The target is a nucleotidyltransferase family protein from an unclassified Meiothermus.

Target sequence: MEFLSEQKRAALAELCREYGVVRLEVFGSAARGHDFGPDSDVDLLVRFAAGVNLGPWLSRYFELKERLEALLGRRVDLITDGGQLKPRFLEAIRNDRVLLYGEQNQAVA

Starting minibinder sequence: QSAEEIVKKMAKEFERKARKFLRMMMGGDDDDDDDDDDADDIKEVGRKLSKEFRELRKMVKKYLG

Predicted complex (target, then binder):
Amino acid sequence: MEFLSEQKRAALAELCREYGVVRLEVFGSAARGHDFGPDSDVDLLVRFAAGVNLGPWLSRYFELKERLEALLGRRVDLITDGGQLKPRFLEAIRNDRVLLYGEQNQAVA
Amino acid sequence: QSAEEIVKKMAKEFERKARKFLRMMMGGDDDDDDDDDDADDIKEVGRKLSKEFRELRKMVKKYLG
């Protein structure tokens, strides 16, 4: 990942722990790589731990977005995955998702 | 109207927008929520709200402590 060096990965993991993130994935052009340019936004899909409080006005969500932007040096579009994302959205990104933080998906039961 | 009252009104309006945005991202549990959940629409709303959040945070600190 050209936008995420080895040093930035350690900072990313600490940031995810601080905000109660259990899974963070990149999708879209940043995940594909071949159509990702110097001005491309980084699209992130985030899952928070159950019971995490995102604060008044989603303040912790927007703060996380800001800190990810500072870390990656790029605009970030952050979308939360609470386990209820629409099937159409999930199908659209199915093949363009790369895990950045968290445990690997389990095998299909 | 005082600056404090204006900022409290801004915070209340932003809270409604943030709750709606959260429902938009989560997809909702029933059909009475709009299911226009195009990723591009979600991203655009998120960018707008992120900018508004930064302004609100500054105003809250300045006038409400």

All structures and outcomes here come from computational prediction, and none was measured.

The Lys43Gln variant shows poorer predicted binding than the starting design. Lys43, on the binder's second helix, forms a salt bridge with target Asp43 and lies against target Asp77. Glutamine keeps only a hydrogen bond to Asp43, which suggests that this acidic patch prefers a positive partner. The starting design remains the incumbent.

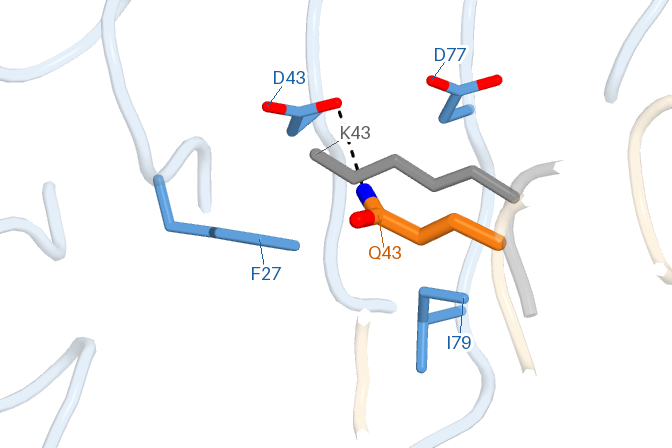
Lys43Gln beside target Asp43 and Asp77, with the old side chain in gray, the new one in orange and target residues in blue. In every panel, a dashed line is a polar contact in that particular model; the text follows the consensus of the predictions, so the two can differ.

Combining Met25Ile, Lys43Glu and Phe53Tyr seems to hurt predicted binding badly. In the incumbent, Met25 on the first helix rests on target Tyr61, Ile79 and Thr80, while Phe53 on the second covers target Ser59, Phe62 and Glu63. The variant cannot be placed reliably on the target, so its contacts are unknown. Putting glutamate beside two aspartates is a plausible cause, but the substitutions are not separated.

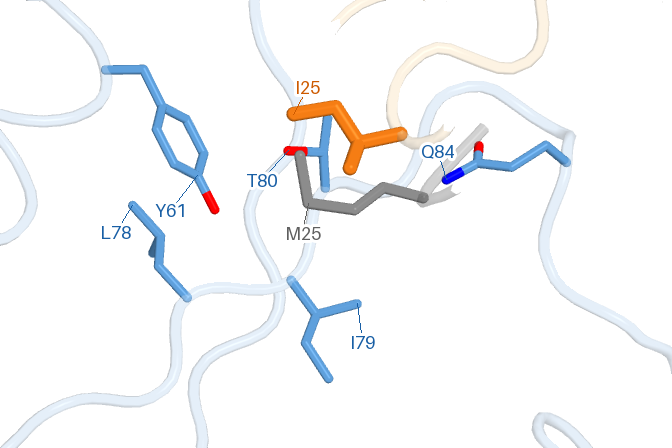
Met25Ile near target Tyr61, Ile79 and Thr80.

In this binder, Glu15Tyr, Leu22Gln and Met25Glu together reduce predicted binding. All lie on the first helix. Tyr15 keeps the contact with target Trp57, and Gln22 that with target Leu58. Glu25 hydrogen-bonds to target Tyr61 and Thr80 but leaves Ile79, and binder Asp37 gains a salt bridge with target Lys86. The new polar bonds may not repay the cost of moving polar groups onto a largely hydrophobic surface.

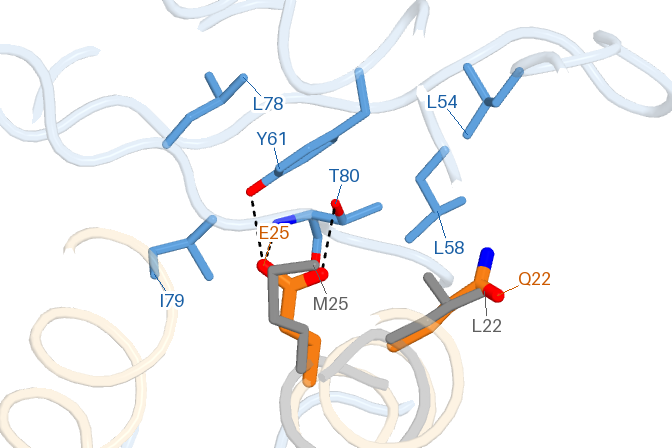
Met25Glu and Leu22Gln with target Leu58, Tyr61, Ile79 and Thr80.

The variant carrying Met25Leu, Gly27Asp and Leu56Tyr shows much poorer predicted binding. Besides altering position 25, it replaces a loop glycine that grazes target Gln84 and Lys86 and enlarges a second-helix residue resting on target Trp57. No dependable bound arrangement emerges. Lost loop flexibility or crowding at the tryptophan could contribute, though there are no contacts to confirm either.

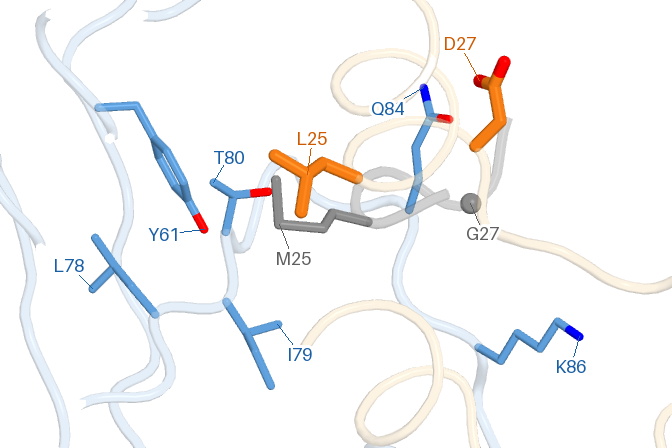
Met25Leu and Gly27Asp near target Tyr61, Ile79, Thr80, Gln84 and Lys86.

Changing Met25Ile, Arg47His and Val60Leu at once seems to hurt predicted binding. Arg47, on the second helix, forms salt bridges with target Asp41 and Asp77, despite the nearby positive charge of target Arg75. The shorter, mostly neutral histidine touches and hydrogen-bonds to Asp77 alone. Ile25 misses target Ile79, and although Leu60 still meets target Trp57, binder Ala11 and Leu56 no longer do. Both charge pairing and packing appear to suffer.

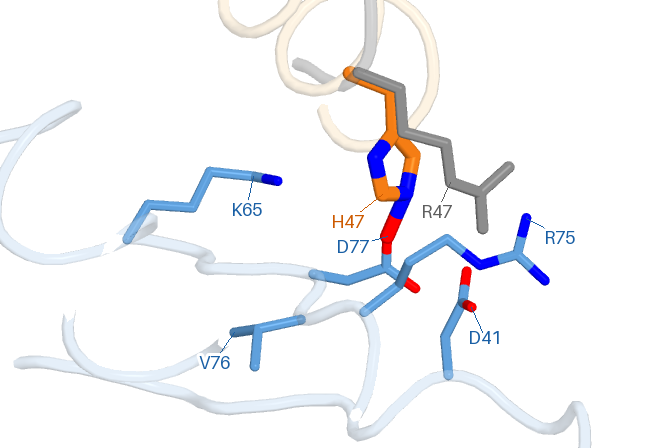
Arg47His with target Asp41, Arg75 and Asp77.

In this binder, Ala39Leu boosts predicted binding. Alanine, near the start of the second helix, reaches only target Phe89, whereas leucine also reaches Phe27 and Ile79. The larger nonpolar side chain probably fills space that alanine leaves open in this hydrophobic cluster. Because it is the sole substitution, the gain can be assigned to it, and the variant becomes the incumbent.

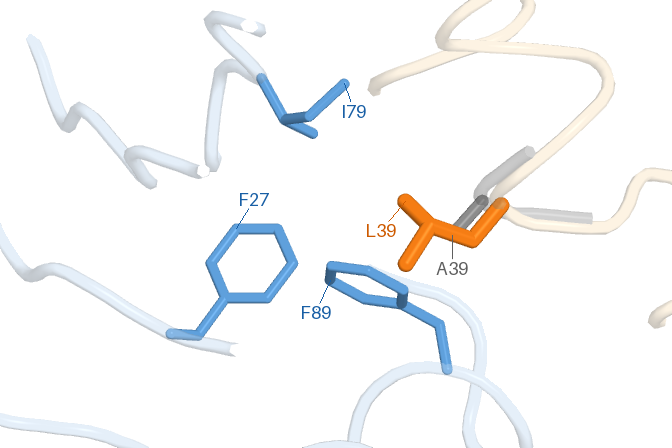
Ala39Leu among target Phe27, Ile79 and Phe89.

The Ala18Phe variant shows poorer predicted binding. On the first helix, Ala18 touches target Leu58, and phenylalanine extends to Tyr61 and Phe62 as well. Its binder neighbors pay for this: Phe21 loses Phe62, Leu22 loses Leu58, and Met25 loses Tyr61. New contacts elsewhere, including a backbone hydrogen bond from Met25 to target Lys86, do not compensate. The ring seems to displace existing packing, so added bulk is useful only where there is room.

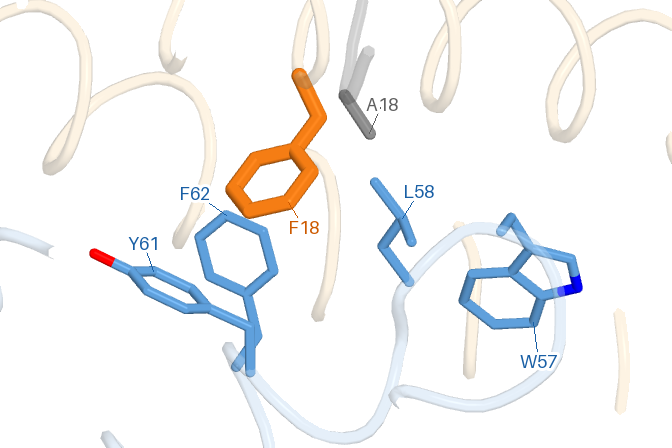
Ala18Phe with target Leu58, Tyr61 and Phe62.

The combined change Met26Arg, Lys43Pro and Leu49Glu seems to hurt predicted binding severely. Binder Met26 normally lies on target Gly82, and Leu49 on target Phe62. Both become charged, while proline removes the salt bridge to target Asp43 and may distort the second helix. Any of these could matter, but the model finds no convincing placement from which to judge them.

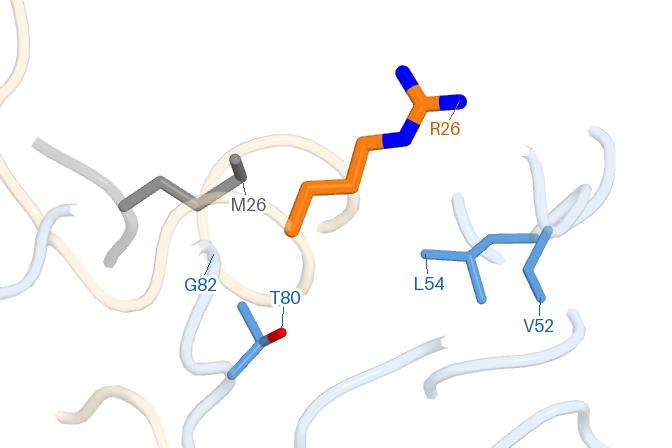
Met26Arg near target Thr80 and Gly82, with the variant laid onto the earlier design's pose.

In this binder, Met25Gln, Leu39Asp and Phe53Tyr jointly reduce predicted binding. Gln25 touches target Ile79 and hydrogen-bonds to the Thr80 backbone. Tyr53 meets target Trp57, Ser59 and Phe62 but gives up Glu63, and binder Phe21 slips off Phe62. Asp39 makes no lasting contact with the target. Given the earlier benefit of leucine there, vacating that hydrophobic cluster is a likely contributor.

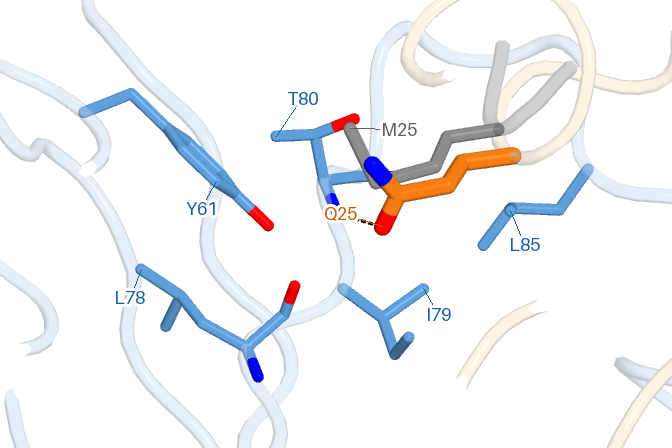
Met25Gln with target Tyr61, Ile79 and Thr80.

The variant with Met25Gln alone shows essentially unchanged predicted binding. Glutamine stays against target Ile79 and Thr80 and hydrogen-bonds to both the side chain and backbone of Thr80. Binder Ser50 also gains a hydrogen bond to target Lys65. In exchange, position 25 leaves target Tyr61 and binder Met26 leaves target Gly82. The trade appears even, which points to the other substitutions as the source of the previous loss. The incumbent keeps Met25.

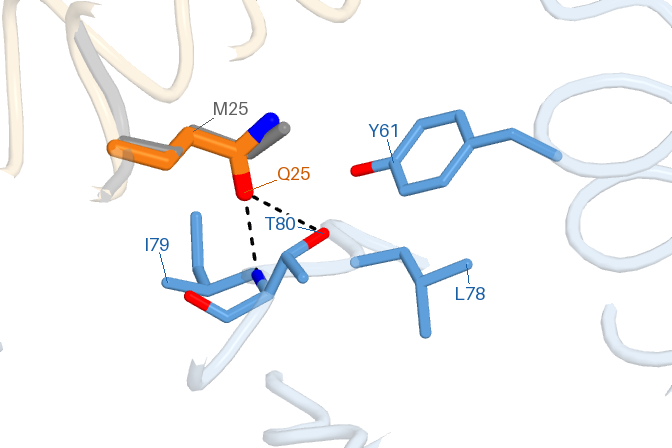
Met25Gln beside target Tyr61, Leu78, Ile79 and Thr80.

Making Phe14Tyr, Met25Val and Leu39Val together seems to hurt predicted binding. Tyr14, on the first helix, preserves the contacts with target Trp57 and Phe62. Val25 leaves target Tyr61 and Thr80 for Leu85 and Phe89, keeping Ile79 and forming a backbone hydrogen bond with Lys86. Val39 reaches only Phe89, just as alanine did, and binder Phe21 loses Phe62. The valines may be too short to maintain the incumbent's fit.

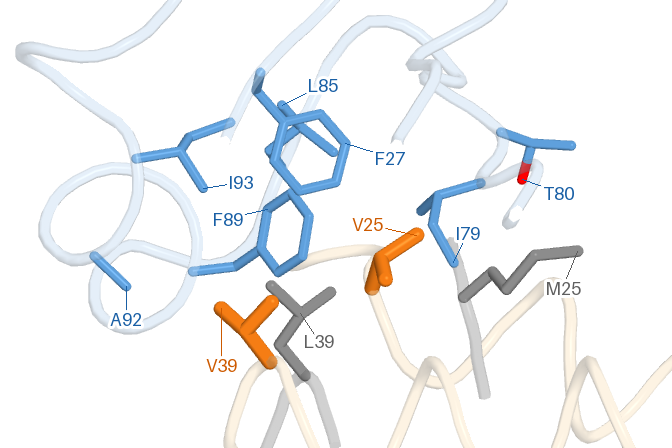
Met25Val and Leu39Val with target Phe27, Ile79, Thr80, Leu85 and Phe89.

In this binder, the set Phe21Leu, Leu22Gln and Phe53Val reduces predicted binding. Phe21, on the first helix, lies against target Tyr61 and Phe62, which leucine only brushes. Gln22 still meets target Leu58. Val53 retains Phe62 but loses target Ser59 and Glu63, and binder Val60 leaves target Trp57. Thinner coverage of the target's aromatic face is a reasonable explanation, without singling out one substitution.

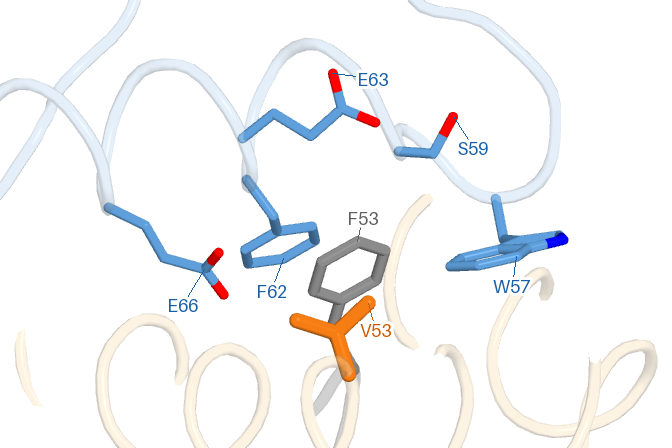
Phe53Val with target Trp57, Ser59, Phe62 and Glu63.

The variant carrying Phe21Leu, Met25Gln and Gly28Glu shows better predicted binding. Leu21 makes only glancing contact with target Tyr61, but binder Leu22 now packs against that ring and Ala18 reaches target Phe62. Gln25 rests on target Ile79 and Thr80, hydrogen-bonding to Tyr61, Thr80 and the backbone of Leu78 and Thr80. Binder Ser50 trades packing for a hydrogen bond with target Lys65. In the loop, Glu28 grazes target Gln84, where glycine had no stable contact.

Since Met25Gln alone was neutral, the gain needs at least one companion. Perhaps the smaller Leu21 lets the helix settle into a position that suits the glutamine. All three substitutions enter the incumbent.

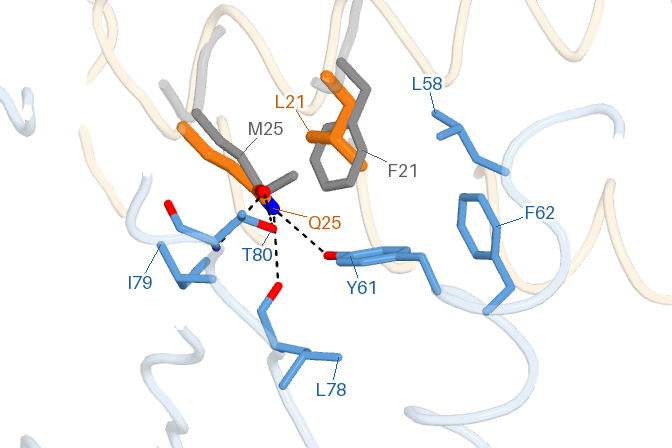
Met25Gln and Phe21Leu with target Tyr61, Phe62, Leu78, Ile79 and Thr80.

The Lys48Arg change seems to do nothing to predicted binding. Neither side chain at this second-helix position engages the target consistently, and the charge is conserved, so little effect is expected. The incumbent keeps Lys48.

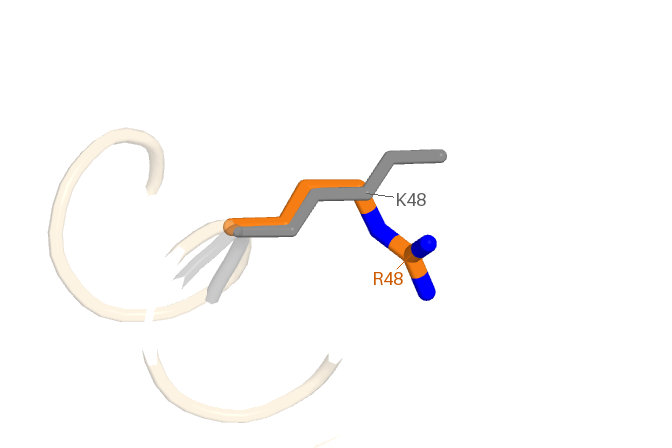
Lys48Arg, with no target residue close enough to be drawn.

In this binder, Ala11Asp, Leu22Ile and Phe53Gln together sharply reduce predicted binding. In the incumbent, Ala11 touches target Trp57, Leu22 touches Leu58 and Tyr61, and Phe53 spans Trp57, Ser59, Phe62, Glu63 and Glu66. The variant's placement is too uncertain to read contacts from. A charge beside the tryptophan and the loss of a broadly packed ring are both plausible liabilities.

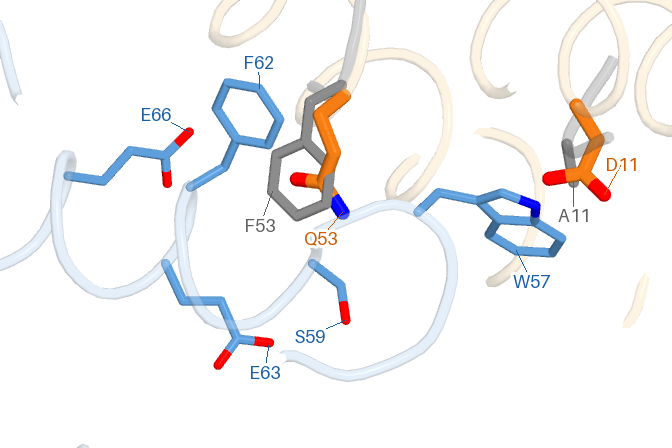
Phe53Gln and Ala11Asp with target Trp57, Ser59, Phe62, Glu63 and Glu66.

The variant carrying Ala3Pro, Met26Ile and Glu44Ala shows better predicted binding. Ile26 lies on target Gly82 as methionine did, and positions 3 and 44 make no persistent target contact before or after. Binder Arg47 newly packs against target Arg75, but the contacts do not really explain the gain. All three substitutions are kept.

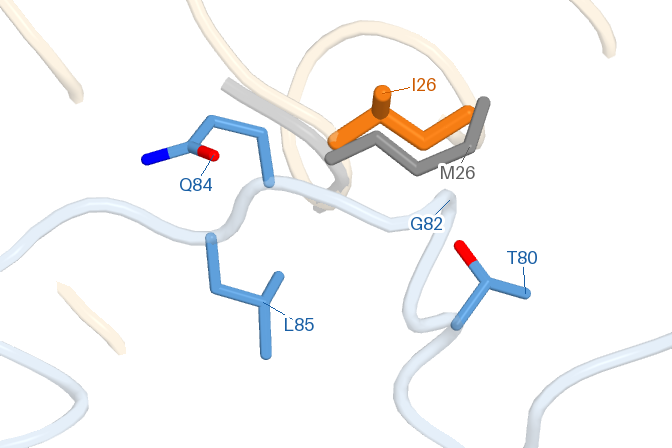
Met26Ile near target Thr80, Gly82, Gln84 and Leu85.

This last incumbent is the best design overall, with a confidently modelled interface and far better predicted binding than the start. It carries Ala3Pro, Phe21Leu, Met25Gln, Met26Ile, Gly28Glu, Ala39Leu and Glu44Ala.

Final sequence: QSPEEIVKKMAKEFERKARKLLRMQIGEDDDDDDDDDDLDDIKAVGRKLSKEFRELRKMVKKYLG

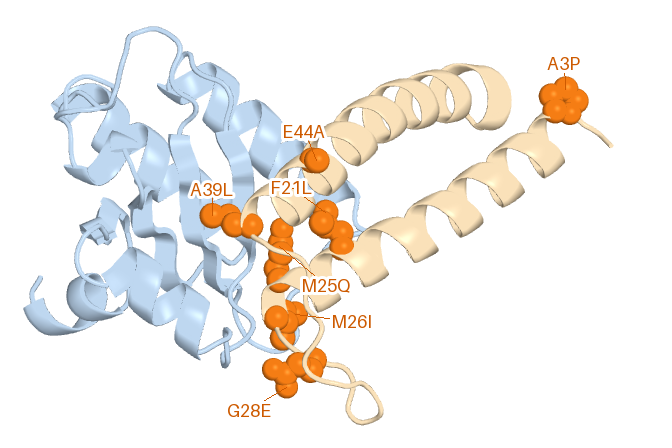
The final complex, with the target in pale blue, the binder in pale orange and the side chains that differ from the start as orange spheres.

The predictions favor a binder that covers two largely hydrophobic areas of this target. The cluster of Phe27, Ile79 and Phe89 is best served by leucine at binder position 39, with smaller or charged residues faring worse in the variants tried. The face formed by Trp57, Leu58, Tyr61 and Phe62 is covered by binder Phe14, Leu22, Leu49 and Phe53, with Ala11, Leu56 and Val60 around the tryptophan. Position 18 does better small than aromatic, while position 21 can do without its ring. Every variant that replaced Phe53 fared worse, though none changed it alone.

Among polar contacts, the predictions favor lysine at binder position 43, facing target Asp43, and less directly arginine at 47, facing Asp77. Binder Arg57 and Asp36 add salt bridges to target Glu66 and Lys86. Glutamine at 25 suits the backbone of target Leu78 and Thr80, but is favored over methionine only alongside other substitutions. The changes to avoid are removing positive charge opposite the aspartates, placing charges on the hydrophobic surfaces, and adding bulk where the helices already fit closely.